# Nanobody variants against UPF0122 protein GX717_06285

The target is UPF0122 protein GX717_06285 from a Clostridiaceae bacterium.

Target sequence: MAEAALMLDFYGALLTPRSVETMSLYYNEDLSLAEIAYHFDISRQSVHDTLKRGRRQLLDYESKLGLVAKARCRRSCIEQINSALLAGDIDQVYIHLQHMAELE

Starting nanobody, numbered sequentially along the chain: QVQLQESGGGLVQPGGSLRLSCAASGSISSINAMGWYRQTPGNQRELVATISFDGNTSYADSLKGRFTISRENAENTVYLQMNSLKPEDTAIYYCKYGAIGDRGSLDEYWGQGTQVTVSS

Every structure and outcome here comes from a computational prediction, and none has been measured in the lab.

## p.Arg103Lys/p.Leu106His

In the binder's CDR3, Arg103 grazes target Ala2, Tyr26 and Tyr27, while Leu106 rests against target Glu3 and Met7. The variant comes out far behind the starting design in the prediction and has no reliable placement. Polar histidine may be a poor neighbor for methionine, though the shorter lysine could also matter. The start remains the incumbent.

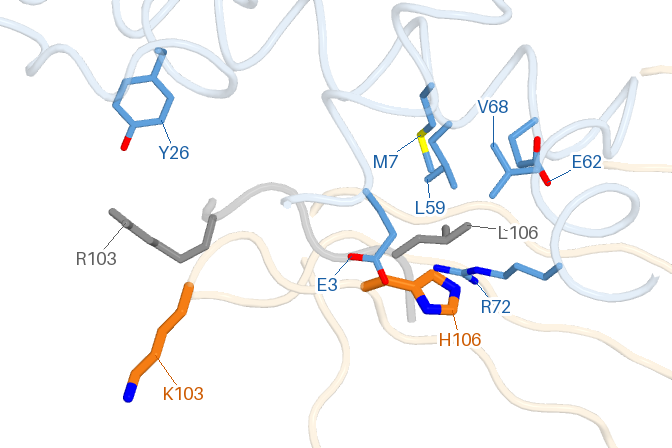
Mutations p.Arg103Lys/p.Leu106His overlaid on the incumbent's pose near target Glu3, Met7 and Tyr26, with old side chains gray, new ones orange and target residues blue. Only one of the repeated predictions is pictured each time, with dashes for its possible hydrogen bonds; only those that persist from model to model count as bonds in the text.

## p.Ile31Val/p.Ala33Gly/p.Glu108Trp

In CDR1, Ile31 lies against target Arg55 and Arg56, and Ala33 against target Leu59. CDR3's Glu108 sits near the like-charged target Glu62. The prediction puts this variant far behind, its docking uncertain. Trimming both CDR1 side chains may cost more packing than removing the repulsion repays.

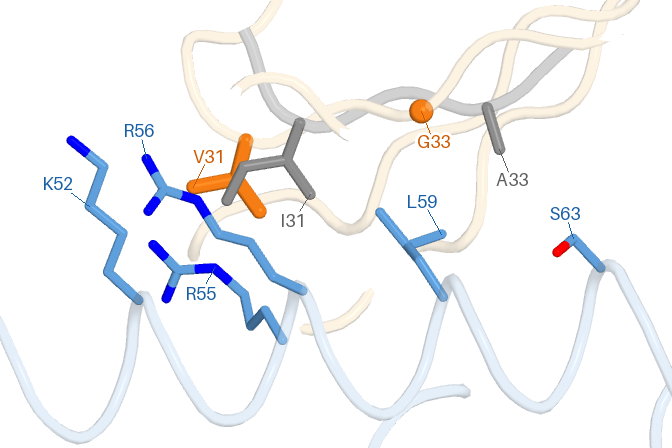
Mutations p.Ile31Val/p.Ala33Gly beside target Arg55, Arg56 and Leu59.

## p.Asn56Val/p.Leu106His

CDR2's Asn56 brushes target Asp60, and Leu106 contacts target Glu3 and Met7. This variant falls behind, with no dependable modelled complex. Histidine at 106 has now appeared in two losing variants, which casts suspicion on it without isolating it.

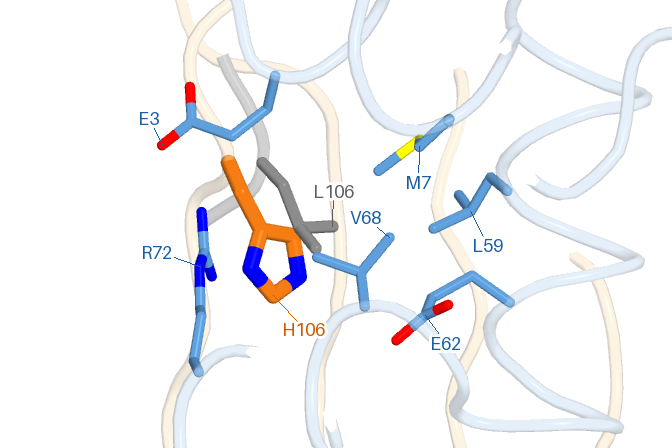
Mutation p.Leu106His overlaid on the incumbent's pose near target Glu3, Met7 and Glu62.

## p.Thr50Ser/p.Arg103Trp

Thr50 in CDR2 leans on target Ser63, and Arg103 skims target Ala2, Tyr26 and Tyr27. The pair comes out far behind, and its position on the target is unresolved. Serine lacks threonine's methyl group and tryptophan replaces a flexible cation with a rigid ring, so either could be responsible.

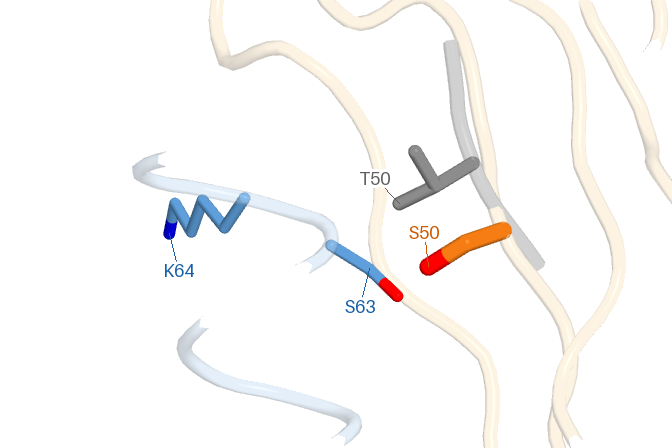
Mutation p.Thr50Ser beside target Ser63 and Lys64.

## p.Thr50Arg/p.Ser52Arg

Both sites are in CDR2, where Thr50 meets target Ser63 and Ser52 just reaches target Asp60. The variant trails the incumbent by a wide margin, without a trustworthy binding geometry. Arginine could in principle pair with Asp60, but two long cations may crowd this surface or repel target Lys64.

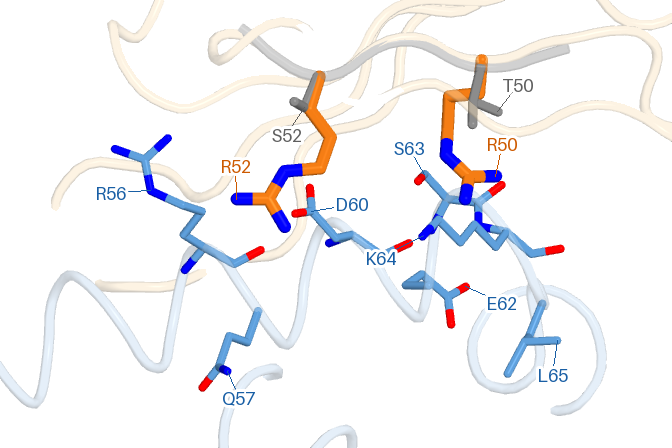
Mutations p.Thr50Arg/p.Ser52Arg overlaid on the incumbent's pose near target Asp60, Ser63 and Lys64.

## p.Ser52Glu/p.Asp102Phe

Ser52 lightly contacts target Asp60. CDR3's Asp102 forms a salt bridge with target Arg55 and a backbone hydrogen bond to target Tyr27. In the prediction the variant lands far behind and finds no clear seat. Glutamate probably brings like charges together, while phenylalanine cannot keep the salt bridge.

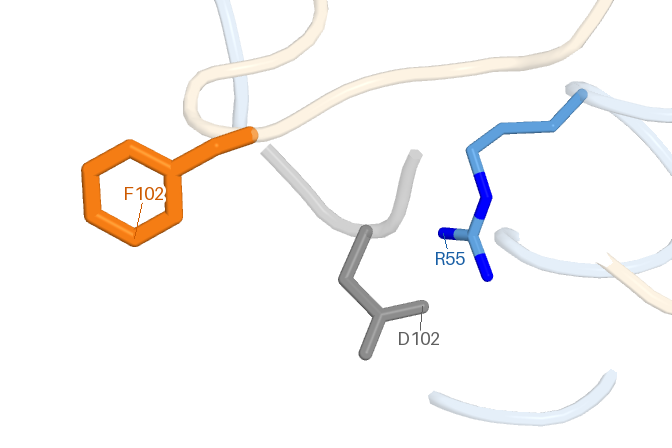
Mutation p.Asp102Phe overlaid on the incumbent's pose beside target Arg55.

## p.Ala33Pro/p.Leu106Pro

Ala33 contacts target Leu59, and Leu106 contacts target Glu3 and Met7. The double proline variant finishes far behind, with no credible placement. Proline restricts the backbone and removes an amide hydrogen, so it may distort either loop. The start is still the incumbent.

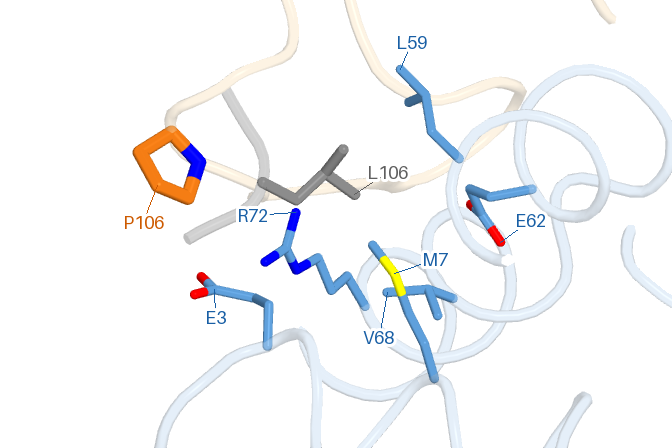
Mutation p.Leu106Pro overlaid on the incumbent's pose near target Glu3, Met7 and Arg72.

## p.Ile31Leu/p.Ser52Leu

Ile31 lies against target Arg55 and Arg56, while Ser52 only grazes target Asp60. This variant comes out ahead in the prediction and becomes the incumbent.

Binder Leu31 now rests on target Lys52 and Arg56, and binder Leu52 makes fuller contact with Asp60. Elsewhere, binder Leu106 trades its packing against target Glu3 for target Arg72. Charged residues have carbon stems that a leucine can cover without adding charge, which may explain the gain, though the two mutations cannot be credited separately.

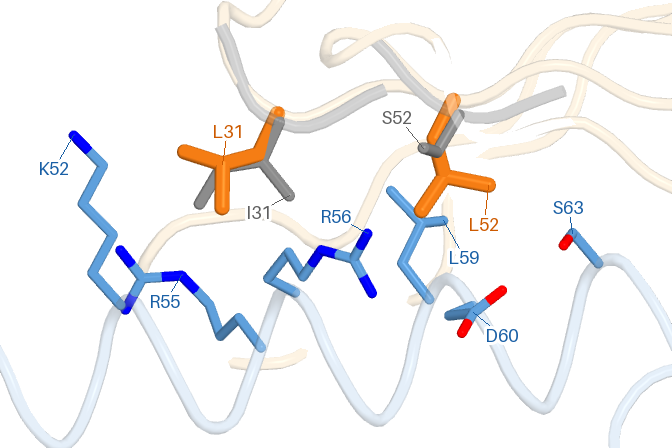
Mutations p.Ile31Leu/p.Ser52Leu among target Lys52, Arg55, Arg56 and Asp60.

## p.Ile100Val/p.Gly104Ser/p.Leu106Ile

All three sites are in CDR3. Ile100 nestles among target Met7, Arg55, Leu58 and Leu59, and Gly104 shares a backbone hydrogen bond with target Ala4. Leu106 contacts target Glu62, Val68 and Arg72, its backbone bonding to target Glu3 and Arg72.

These modest substitutions leave the variant far behind, its docking unsettled. Valine may underfill the hydrophobic patch, while serine or the β-branched isoleucine could disturb the loop's shape.

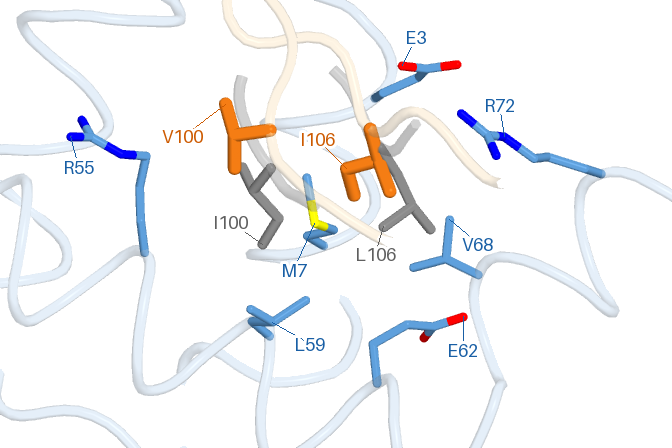
Mutations p.Ile100Val/p.Leu106Ile overlaid on the incumbent's pose near target Met7, Leu59 and Val68.

## p.Asp54Asn/p.Ile100Leu

CDR2's Asp54 forms a salt bridge with target Arg56, and Ile100 sits against target Met7, Arg55, Leu58 and Leu59. The prediction places the variant far behind and gives it no firm position. Both mutations roughly preserve size, so the likely cost is the lost charge, the altered branching, or both.

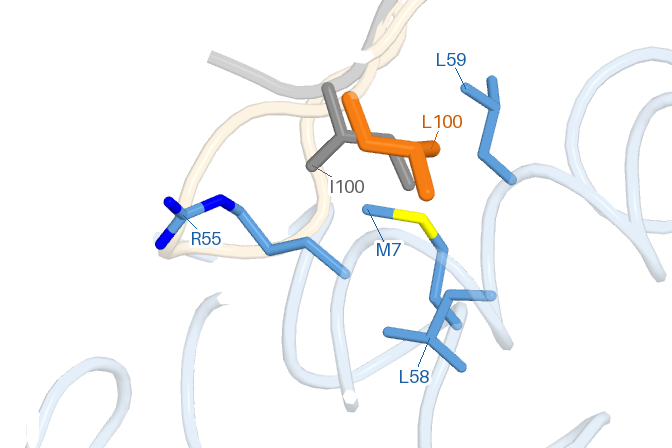
Mutation p.Ile100Leu overlaid on the incumbent's pose among target Met7, Arg55, Leu58 and Leu59.

## p.Ala99Asp/p.Leu106Trp

In CDR3, Ala99 brushes target Leu59. Leu106 lies against target Glu62, Val68 and Arg72, with backbone hydrogen bonds to target Glu3 and Arg72. The variant moves ahead and takes over as the incumbent.

Trp106 spreads across target Leu59, Glu62 and Ser63 and keeps the bond to Arg72, while Asp99 stays marginal. Binder Phe53 gains contact with Leu59, and binder Ser105 with Glu3. In exchange, binder Leu31 leaves target Lys52, and binder Gly104 loses its bond to target Ala4. The broad indole plausibly covers this helix better than the smaller residues tried at 106, although Asp99 may contribute indirectly.

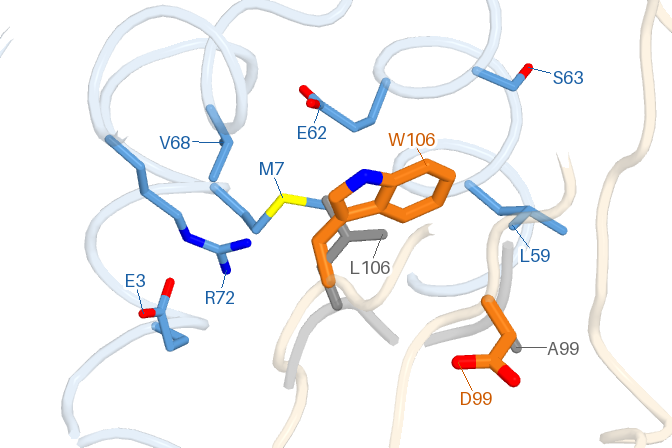
Mutations p.Ala99Asp/p.Leu106Trp near target Leu59, Glu62, Ser63 and Arg72.

## p.Gly104Tyr/p.Ser105Met

CDR3's Gly104 now only skims target Glu3, Ala4, Met7 and Tyr27, and its neighbor Ser105 rests on Glu3. This variant comes out far behind, with no reliable modelled arrangement. A rigid tyrosine ring may not fit the available space, or methionine may be too long beside Glu3.

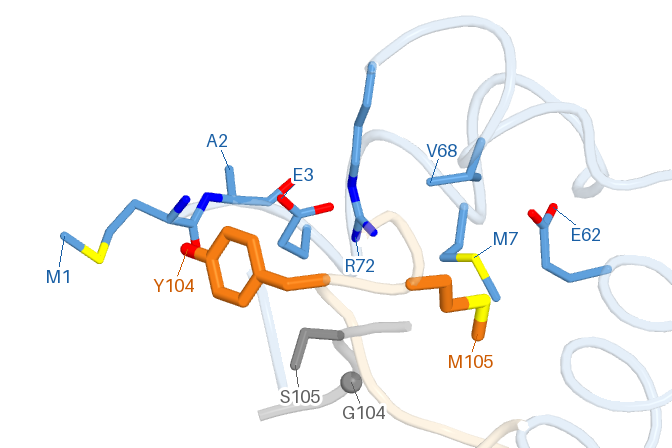
Mutations p.Gly104Tyr/p.Ser105Met overlaid on the incumbent's pose near target Ala2, Glu3 and Met7.

## p.Ser58Gly/p.Lys96Arg/p.Gly104Leu

Ser58 in CDR2 contacts target Lys64, and Lys96 at the base of CDR3 just reaches target Ser63. Gly104 grazes target Glu3, Ala4, Met7 and Tyr27. The prediction puts the variant ahead, making it the new incumbent.

Leu104 settles among target Ala4, Met7, Met23, Tyr27, Arg55 and Leu58. Arg96 hydrogen-bonds to the backbone of Ser63, while Gly58 keeps only a faint contact with Lys64. Binder Arg103 now lies against Tyr27, bonds to its backbone and forms a salt bridge with target Asp30, though binder Ile100 stops packing against Arg55.

Leucine appears to fill a largely hydrophobic pocket that glycine leaves empty, one for which serine may be too polar and tyrosine too bulky. Arginine's longer reach could help too, and no variant separates these effects.

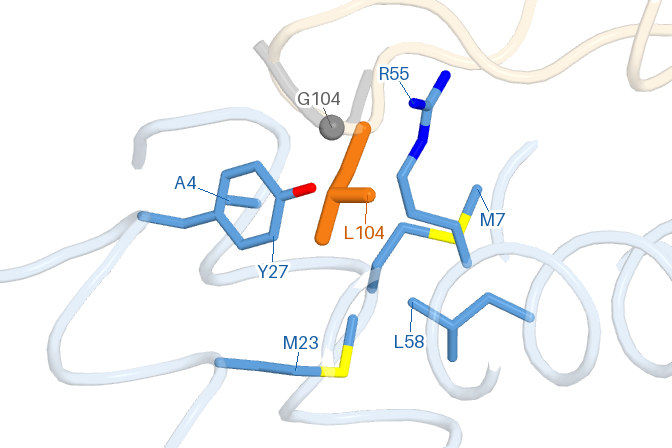
Mutation p.Gly104Leu among target Ala4, Met7, Met23, Tyr27, Arg55 and Leu58.

## p.Asp54Tyr/p.Asn56Glu

In CDR2, Asp54 holds its salt bridge with target Arg56, while binder Asn56 lightly touches target Arg56, Asp60 and Lys64. The variant drops far behind the incumbent.

Tyr54 lies against Arg56 and hydrogen-bonds to it, but without a complementary charge. Glu56 gains a salt bridge with Lys64 while sitting close to the like-charged Asp60, and binder Phe53 loses contact with Arg56. The new bridge apparently fails to offset these costs.

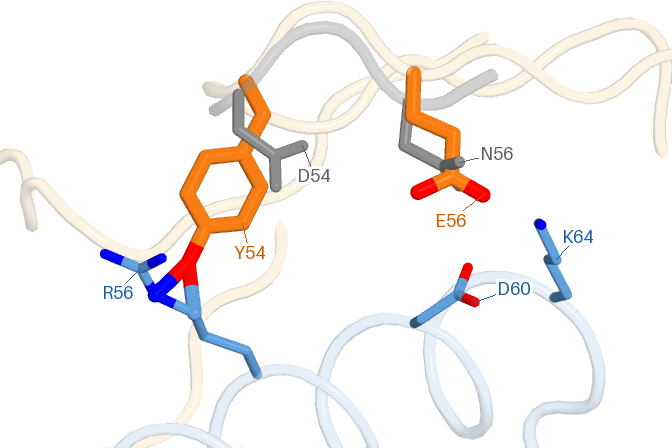
Mutations p.Asp54Tyr/p.Asn56Glu beside target Arg56, Asp60 and Lys64.

## p.Asn32Val/p.Asn56Lys

CDR1's Asn32 brushes target Leu59, and Asn56 sits lightly by target Arg56, Asp60 and Lys64. Far behind is where the prediction leaves this pair, its placement doubtful. With both charges nearby on the target, lysine may meet repulsion just as glutamate does. The slight contact at 32 says little about valine's role.

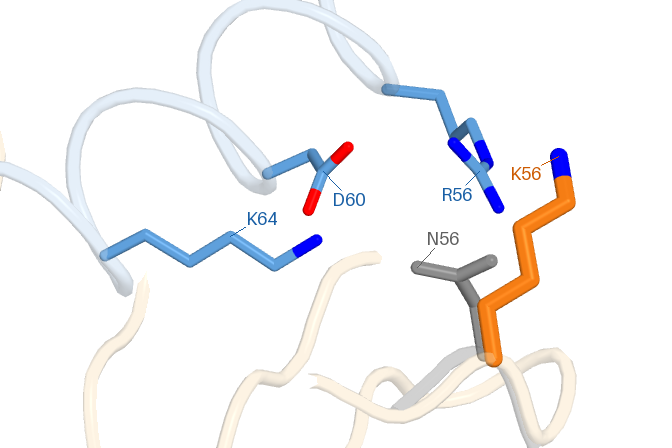
Mutation p.Asn56Lys overlaid on the incumbent's pose near target Arg56, Asp60 and Lys64.

## p.Gly101Phe/p.Asp102Val

In CDR3, Gly101 makes a backbone hydrogen bond to target Arg55, while Asp102 now only grazes target Tyr27 and Arg55. The variant comes out far behind and lacks a convincing docked structure. Glycine permits backbone angles that phenylalanine disfavors, so the loop may lose its shape, and valine removes a negative charge near Arg55.

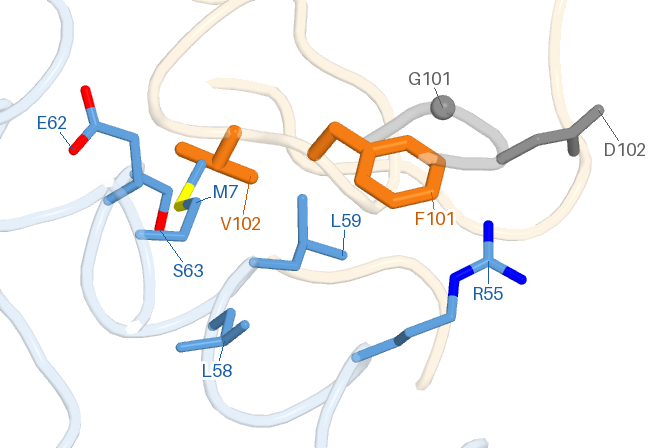
Mutations p.Gly101Phe/p.Asp102Val overlaid on the incumbent's pose near target Met7, Arg55 and Leu59.

## p.Leu31His/p.Thr50Val/p.Asp102Tyr

Leu31 in CDR1 rests on target Arg55. Thr50 in CDR2 skims target Ser63 and Lys64, and Asp102 in CDR3 skims target Tyr27 and Arg55. This variant also ends far behind, with no dependable position. Histidine may cover the arginine's stem less well than leucine, and the faint contacts at 50 and 102 explain little. The incumbent stays.

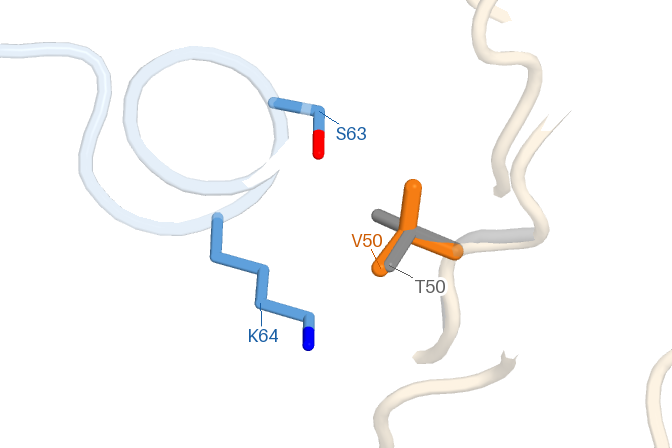
Mutation p.Thr50Val overlaid on the incumbent's pose beside target Ser63 and Lys64.

## The resulting design

The best design overall carries p.Ile31Leu/p.Ser52Leu/p.Ser58Gly/p.Lys96Arg/p.Ala99Asp/p.Gly104Leu/p.Leu106Trp. It comes out far ahead of the start in the prediction, and its modelled interface is moderately confident.

Final sequence: QVQLQESGGGLVQPGGSLRLSCAASGSISSLNAMGWYRQTPGNQRELVATILFDGNTGYADSLKGRFTISRENAENTVYLQMNSLKPEDTAIYYCRYGDIGDRLSWDEYWGQGTQVTVSS

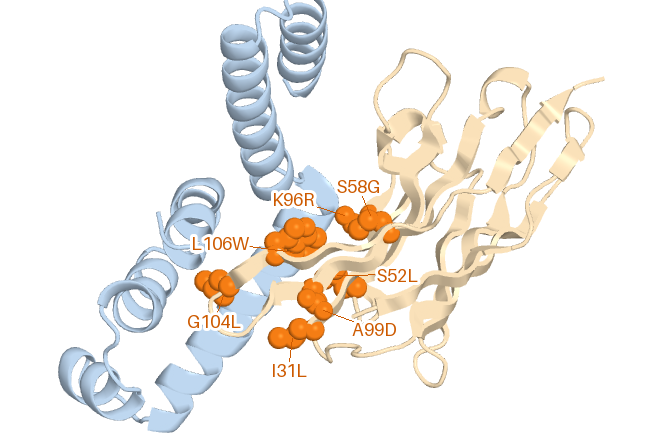
The whole final complex, with the target pale blue, the binder pale orange and side chains that differ from the start shown as orange spheres.

## What this target wants from a binder

The predictions favor a hydrophobic core supplied by CDR3. Binder Ile100 covers target Met7, Leu58 and Leu59, Leu104 fills the pocket by target Met23 and Tyr27, and Trp106 spans target Met7, Leu59, Glu62 and Ser63. Binder Ala33, Leu52 and Phe53 also gather around Leu59, while binder Leu31 lies along target Arg55.

Around that core, they favor matched polar partners: binder Asp54 with target Arg56, and binder Arg103 with target Asp30 and Tyr27. Binder Arg96 and framework Tyr37 bond to the backbone of target Ser63, and framework Gln44 to that of target Glu102. The backbones of binder Ile100 and Gly101 hold target Arg55.

The predictions disfavor variants that neutralize binder Asp54 or Asp102, put charge at binder positions 52 or 56, introduce proline at 33 or 106, or replace binder Thr50, Ile100, Gly101 or Arg103. Because mutations always come in groups here, these are tentative warnings about each position. Shape appears to matter as much as hydrophobicity, so the predictions favor leucine over tyrosine at 104 and tryptophan over smaller side chains at 106.